The binder covered a largely hydrophobic stretch of YxjI from Loigolactobacillus, made up of the faces of several β-strands and the loops beside them, with aromatic side chains exposed along its length.

The target sequence: MLRLYIKEQLMATKGVPLIVRDEKNNPVYLITGRWGLRQDAFTLYTIGGRYVAEIKQTTLGLFPRFDLYLGKEKVGAVKKMYGVWHQFQFVSELNWIIMGDLTNHHYKIYHRTETLLVLDKVILADGDYYELAITHPEDAPICLLLSLVLDHWSIRRDKSPLKRGVTNPIYDV

The starting design, a 68-residue minibinder: MIYVFLLVSKIKINGDKLTIILLVIDDDDEEDALYIKDFFNGDKVKIYKITFETFKKIYKIMKEIKKQ

Predicted complex (target, then binder):
């Protein structure tokens, strides 16, 4: 079980790297990238600067798609899905299922019968954090990059399937 | 014309109230739709190929039902 922490704030929309810390407050990873109206990419590095993983947006519109890379190898994709009363996302090729309350930062990732990730928002004295409890440490790079996309989709309401530029009905609780 | 897969599962809750799980997936992703159906105990999940416009009508109806 690996526990990683990201301080709650919009991803480095101004180009500031996002630092990922362990439960002893040691920096472990750096994530660079930004959100925009164009195809987005986020790159994960070790704290020492070694490239590990990347998520890249490959389609826009109603079903935005992000491809996931470990090194230079594409390992999966996530394409936005819409539920009426339940929040759900799926990672192609890996066959990971994401369920929970994405809007309130409380969700899990499953593969078959195994829980791979539990994500929760925790409130600490110096601010709000996302806590990622990762069952297998080798899954950490992908879990981290996915959490950024899922957080982005839960906040941006201008991509609603009913009305562009208004609330997303899936995440409007 | 944009097409989607609509995955539907009905769950009976105490007092005969039905809860409907409605999930919309791009029609390019049929293999994913089938995997998800199987994950949710395939016999209880139905898959329909519909237009995105039809989904918008279904969503509005379902949202109104929930408010009642």
């Amino acid at each position: 079980m690996l526990r990683l922490y990201i301080k709650e704030q919009l991803m480095a929309t101004k180009g500031v790297p996002l630092i990922v810390r362990d439960e002893k407050n040691n920096p472990v990873y750096l994530i660079t990238g930004r959100w925009g109206l164009r195809q987005d990419a986020f790159t994960l590095y070790t704290i020492g600067g070694r490239y590990v993983a990347e998520i890249k947006q490959t389609t826009l519109g109603l079903f935005p798609r992000f491809d996931l890379y470990l090194g230079k190898e594409k390992v999966g994709a996530v394409k936005k899905m819409y539920g009426v009363w339940h929040q759900f996302q799926f990672v192609s090729e890996l066959n990971w299922i994401i369920m929970g309350d994405l809007t309130n930062h409380h969700y899990k990732i499953y593969h078959r019968t195994e829980t791979l990730l539990v994500l929760d928002k925790v409130i600490l004295a110096d601010g709000d954090y996302y806590e990622l409890a990762i069952t297998h440490p080798e899954d950490a790079p992908i879990c981290l990059l996915l959490s950024l996309v899922l957080d982005h989709w839960s906040i941006r309401r201008d991509k609603s399937p009913l009305k562009r530029g208004v609330t997303n009905p899936i995440y409007d609780v | 014309m944009i097409y989607v897969f609509l995955l539907v599962s009905k769950i009976k809750i105490n007092g005969d109230k039905l809860t409907i799980i409605l999930l919309v997936i791009d029609d390019d992703d049929e293999e994913d739709a089938l995997y998800i159906k199987d994950f949710f105990n395939g016999d209880k999940v139905k898959i329909y190929k519909i237009t995105f416009e039809t989904f918008k009508k279904i969503y509005k109806i379902m949202k109104e039902i929930k408010k009642q």

At the outset, the binder's second strand paired with the target backbone at Y82 and V84. Its first helix lay across target F88, F90 and I97, and its second helix reached target L62, W85 and L162. All structures here were computed, and every effect on binding is a prediction drawn from them rather than a measurement.

The first candidate introduced T19H and D32W, and the result was a steep decline in predicted binding. Binder D32 had rested against target F90 and hydrogen-bonded to S92, while T19 only grazed target H86. A bulky tryptophan may not suit that small polar site, but the complex could not be modelled reliably enough to assign blame.

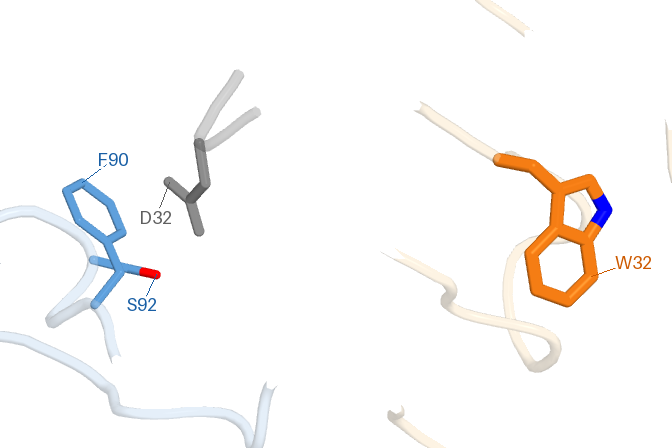
D32W overlaid on the earlier pose near target F90 and S92, with the old side chain gray, the new one orange and target residues blue. Only one of the repeated predictions is pictured each time, with dashes for its possible hydrogen bonds; a bond that most other predictions lack is treated as absent in the text.

The Y35S and Y59M variant was predicted to bind less strongly than the starting design. Serine in the first helix kept target F90 but lost N95, and methionine in the second kept target V84 but lost L162. The binder moved, perhaps because neither replacement offered the broad surface of a tyrosine ring.

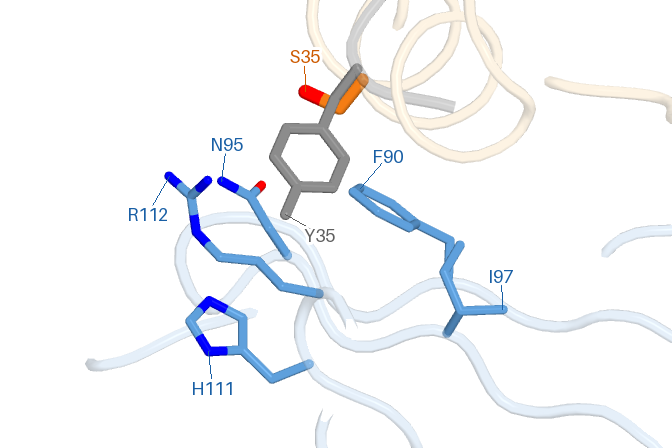
Y35S among target F90, N95, I97, H111 and R112.

With L22F and D32L, predicted binding was impaired. Binder L22 had touched target V84 and paired with its backbone. No dependable placement emerged, so the cause was uncertain, although leucine, like tryptophan, could not reproduce the hydrogen bond from binder D32 to target S92.

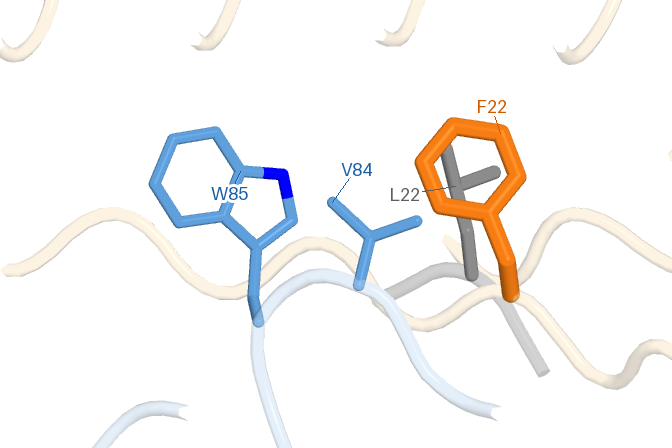
L22F beside target V84 and W85.

In silico, L18K, I20Q and I25G, all in the second strand, raised the predicted affinity greatly, and this became the best design so far. Binder L18 had made no lasting contact and I20 only a faint one. Now K18 lay against target W85, and Q20 hydrogen-bonded to the backbone of target W85 and H86. Binder I11 and I13 also closed on W85, while G25 gave up the isoleucine's contact with target M81.

The strand pairing slid by one residue as well, with binder I21 and L23 taking over from L22 and V24 opposite target V84 and Y82. A glutamine amide can satisfy exposed loop backbone as isoleucine cannot, which plausibly helped, but the three mutations arrived together.

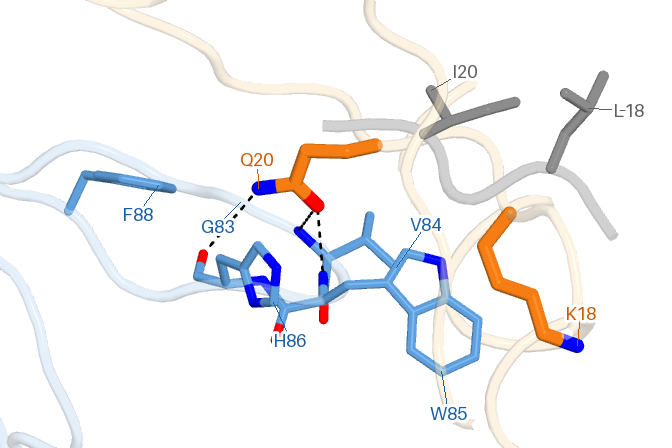
I20Q and L18K beside target G83, V84, W85, H86 and F88.

I21E, L23M and F40L came next, and the model showed a severe regression from the best design so far. The glutamate added hydrogen bonds around target V84 to H86, but binder M23 left target F63 and Y82 for F88, and L40 lost target M99. The strand slipped back toward its original pairing, and binder I11 and I13 released target W85. The new bonds apparently could not make up for that rearrangement.

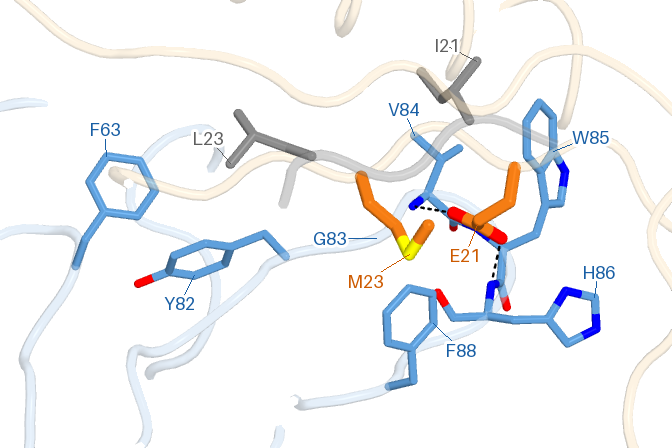
I21E and L23M with target F63, Y82, V84, W85, H86 and F88.

Q20I and F52Y were evaluated together, and the prediction was strongly unfavorable. Binder Y52 kept target F63, exchanged L162 for L62 and hydrogen-bonded to the backbone of P161. Isoleucine at binder position 20 lost the glutamine's hydrogen bonds, and I11, I13 and T19 lost their hold on target W85 as the binder shifted. That suggested the amide had been organizing this end of the interface.

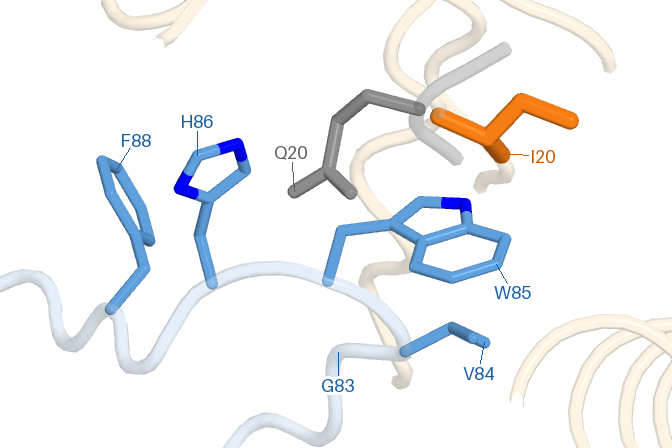
Q20I beside target G83, V84, W85, H86 and F88.

Introducing V24A, F39S and F40Y left predicted binding about where it was, and they were not carried forward. Binder A24 merely brushed target M81, S39 lost most of the phenylalanine's contact with target I97 and M99, and Y40 kept F88 but not M99. New contacts from binder I36 to target F88 and from Y59 to G83 may have compensated. At least in this combination, the ring at position 39 was dispensable.

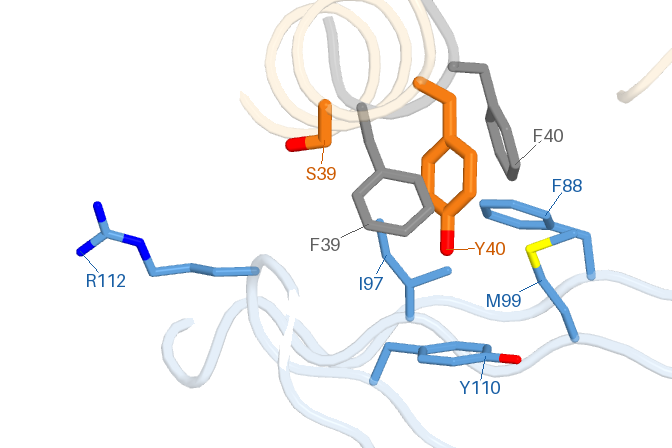
F40Y and F39S near target F88, I97, M99, Y110 and R112.

The variant with F39R, F52M and F55L was predicted to bind far less strongly. Binder F39 had covered target I97 and M99, F52 had met F63 and L162, and F55 had also touched L162. The model could not settle on a complex. A charge on a hydrophobic patch and the removal of rings from the second helix were both plausible causes.

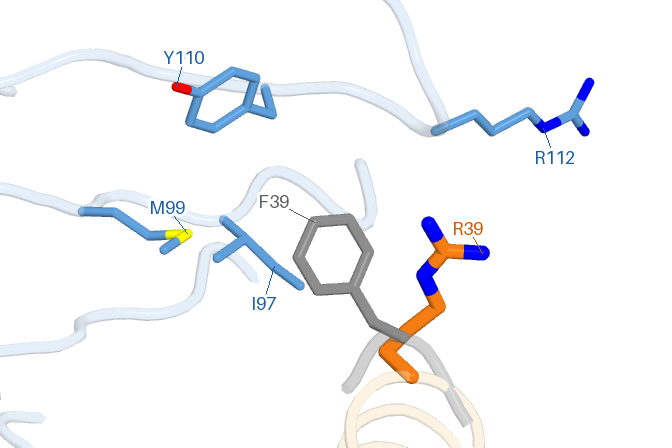
F39R overlaid on the earlier pose near target I97, M99, Y110 and R112.

Predicted binding under K12E and F52Y was improved, making this the best design so far. Binder position 12, in the first strand, stayed clear of the target with either charge. Y52 kept target F63 and traded L162 for L62 and I170, so the ring may have sat better among these hydrophobic residues, though an indirect effect of E12 could not be excluded. The gain also made Q20I the likelier culprit in the earlier F52Y candidate.

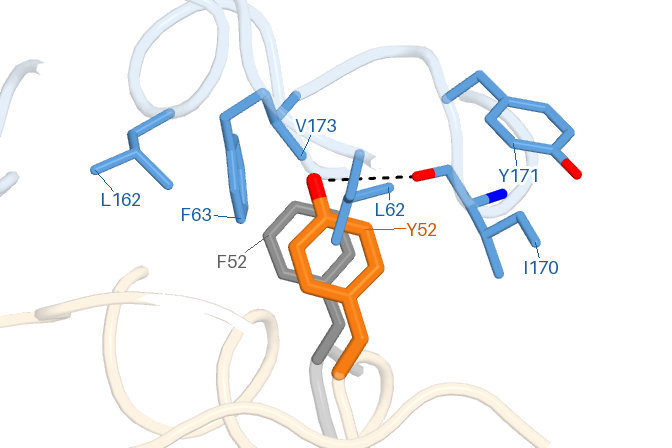
F52Y among target L62, F63, L162, I170, Y171 and V173.

V4Y with K66E lowered the computed affinity. Tyrosine turned a marginal first-strand contact into a steady one with target F63. However, binder K66 had lain along target V84 and W85 and hydrogen-bonded to the V84 backbone, and glutamate, shorter and with no donor for a backbone carbonyl, hardly reached V84. The binder shifted, and its Q20 lost target W85.

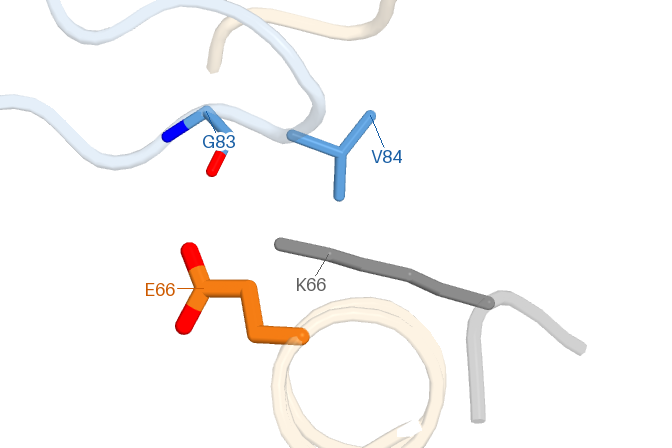
K66E near target G83 and V84, with the old binder overlaid on the new pose.

For V4Y, T51N and Y59F, the prediction was a large step back from the best design so far. Binder Y4 again met target F63, and position 51 remained away from the target. F59 left target V84 and L162 for Y82, while binder L23 lost its packing against F63 and Y82. The larger residue at position 4 may have displaced L23, or the missing hydroxyl may have let the second helix settle differently.

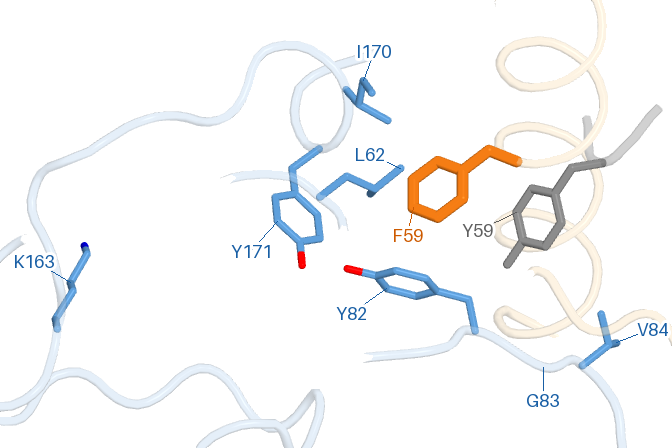
Y59F with target L62, Y82, G83, V84, K163 and I170.

The verdict on V4Y, L22I and K66E was an unfavorable prediction. Binder Y4 found no stable partner, and I22 kept target F88 but lost M81. In a shifted complex, E66 formed a salt bridge with target K163, and the first strand picked up target Y171 and D172. These gains seemingly did not replace the lysine's grip on target V84 and W85.

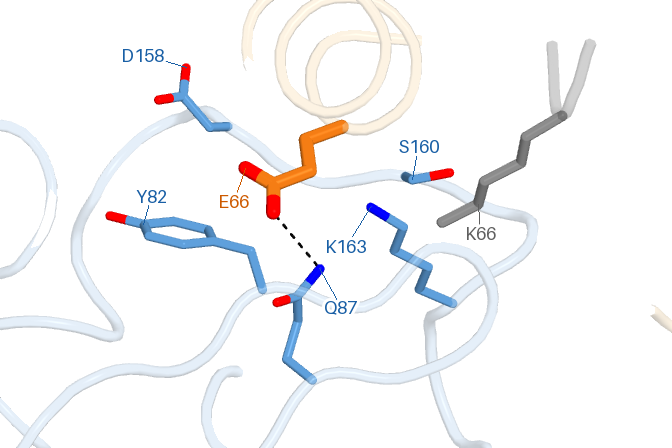
K66E with target Y82, Q87, D158, S160 and K163, the old binder overlaid on the new pose.

Y35G, F39Y and E53D brought a sharp fall in predicted binding. Binder Y35 had covered target F90 and N95 and hydrogen-bonded to the backbone of N95 and R112. Glycine gave up nearly all of that and may also have loosened the helix. Y39 moved into the vacated site, but binder I11 and K18 came away from target W85. Position 53 touched the target in neither form.

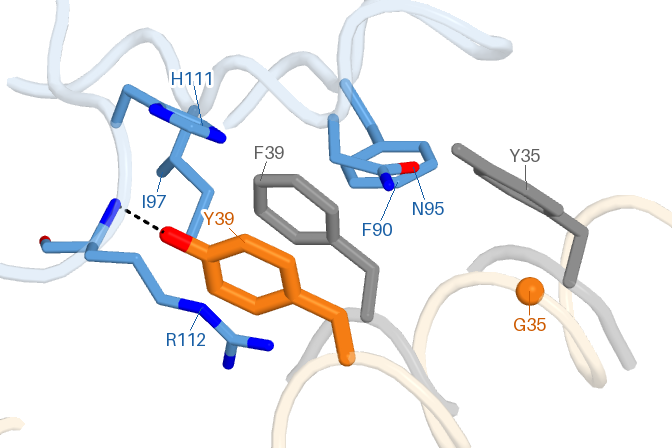
F39Y and Y35G near target F90, N95, I97, H111 and R112, with the old binder overlaid on the new pose.

The V4I, K18L and G25I variant was expected to bind much less strongly. Binder I4 met target F63, L18 moved from target W85 to H86, and I25 regained M81. The binder shifted, with I11 and T19 losing target W85. Since Q20 was still present, the glutamine alone seemed insufficient to hold the arrangement, and K18, G25 or both probably contributed.

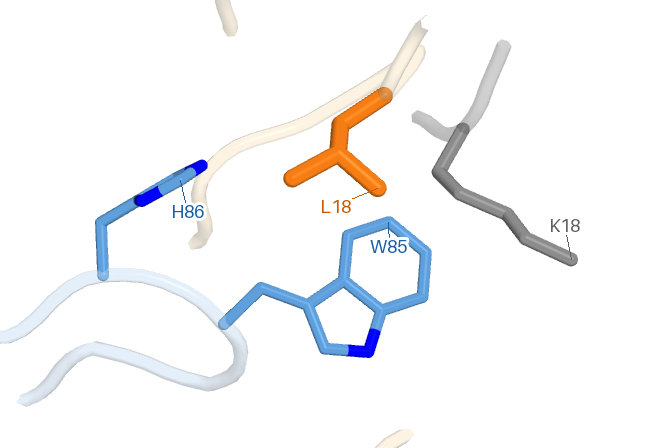
K18L beside target W85 and H86.

Modelled binding under L22M, L23M and F55V was weakened. The backbone pairing with target Y82 survived, but binder M22 lost target M81 and M23 lost its packing against Y82. V55 only skimmed target L62, where the phenylalanine had made no consistent contact, and binder Y59 and K63 let go of target V84. Branched leucines may fill the space along this strand better than flexible methionines.

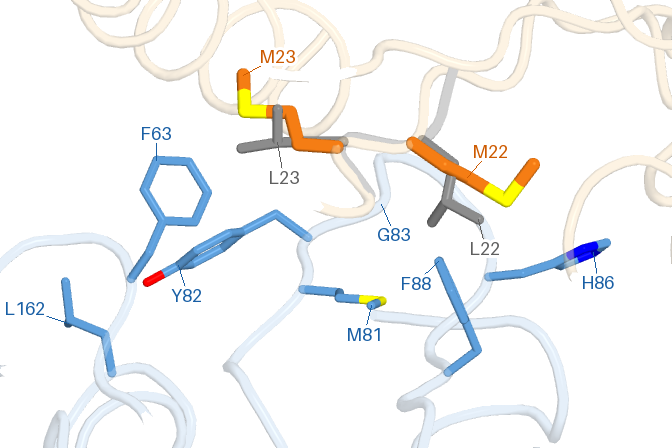
L23M and L22M among target F63, M81, Y82, H86, F88 and L162.

F40Y, K56R and Y59F reduced the computed affinity substantially. Binder Y40 again kept target F88 without M99, R56 exchanged target V173 for glancing contacts with S160 and P161, and F59 left V84 and L162 for I170. As F40Y had been tolerated in another combination, the second-helix mutations were the stronger suspects.

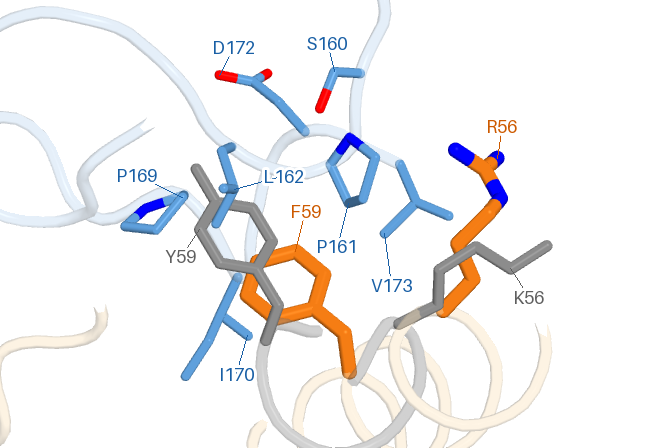
Y59F and K56R near target S160, P161, L162, I170 and V173.

D29E, F39L and F55Y marked a large predicted regression from the best design so far. The binder's loop residue E29 preserved the salt bridge to target K79, and Y55 lightly touched target Y82. L39 kept target I97 but lost M99, Y110 and R112. Since serine had earlier been tolerated there, that lost packing was not a convincing explanation by itself.

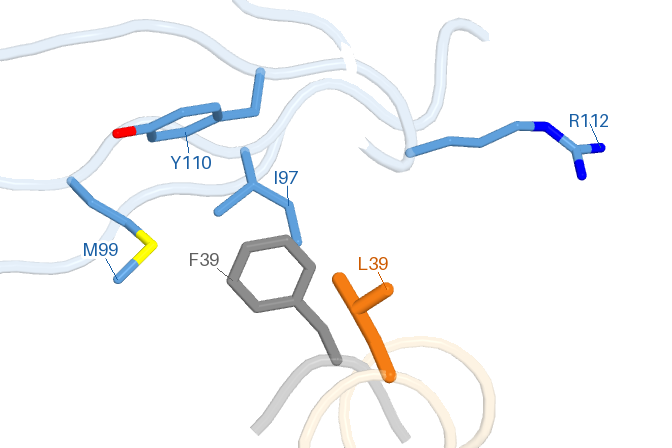
F39L near target I97, M99, Y110 and R112.

D29E, Y52F and E53Y together were computed to be strongly unfavorable. The salt bridge to target K79 again persisted, and binder position 53 stayed out of the interface. F52 kept target L62 and F63 but lost I170. That fitted a preference for tyrosine, though so small a change hardly explained the size of the drop, and D29E remained a suspect.

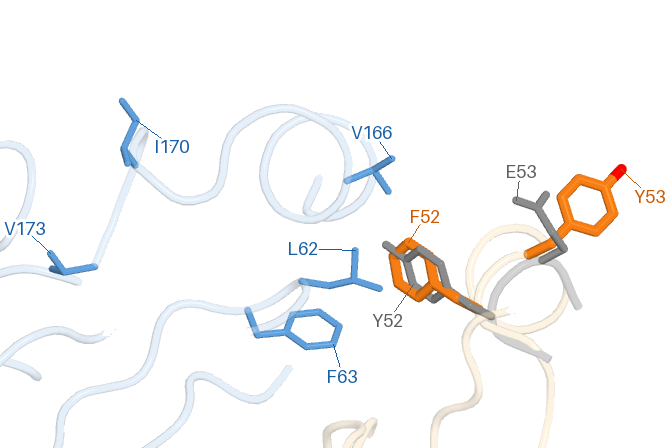
Y52F and E53Y with target L62, F63, V166, I170 and V173.

The best design overall was the K12E and F52Y candidate, which also carried L18K, I20Q and I25G. Its interface was modelled with confidence, and its predicted binding was far better than that of the starting design.

Its sequence: MIYVFLLVSKIEINGDKKTQILLVGDDDDEEDALYIKDFFNGDKVKIYKITYETFKKIYKIMKEIKKQ

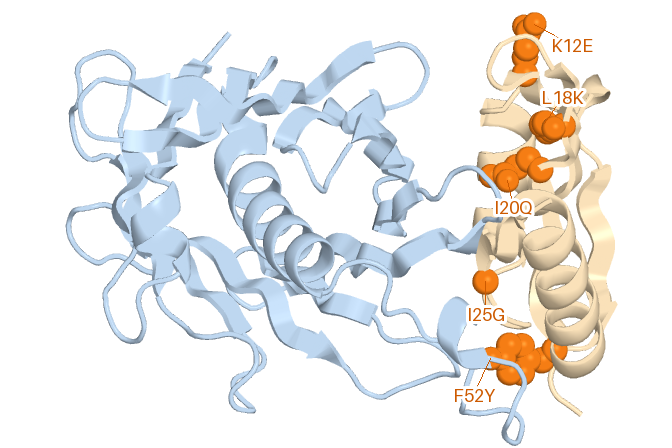
The final complex, with the target pale blue, the binder pale orange and the side chains that differ from the start as orange spheres.

The predictions favored a binder that paired a strand with target Y82 and V84 and wrapped the W85 loop. That meant I21 and leucines at 22 and 23 along the strand, a glutamine at 20 to bond to the loop backbone, and I11, I13 and K18 around the tryptophan, with glycine at 25. In the first helix, they favored a small acidic residue at 32 beside target K79 and S92, and a tyrosine at 35 over F90 and N95. Binder I36, F39 and F40 covered the neighboring hydrophobic face, with some latitude at 39 and 40. In the second helix, they favored Y52 against target L62, F63 and I170, Y59 against V84 and L162, and a long hydrogen-bond donor, K66, at the V84 backbone.

Most of these preferences were inferred from combined mutations. With that caution, the predictions argued against hydrophobic replacements at binder 20 or 32, removing the tyrosine at 35 or 59, added bulk at 4, and glutamate at 29 or 66. Above all, they disfavored new contacts gained at the cost of the hold on target W85.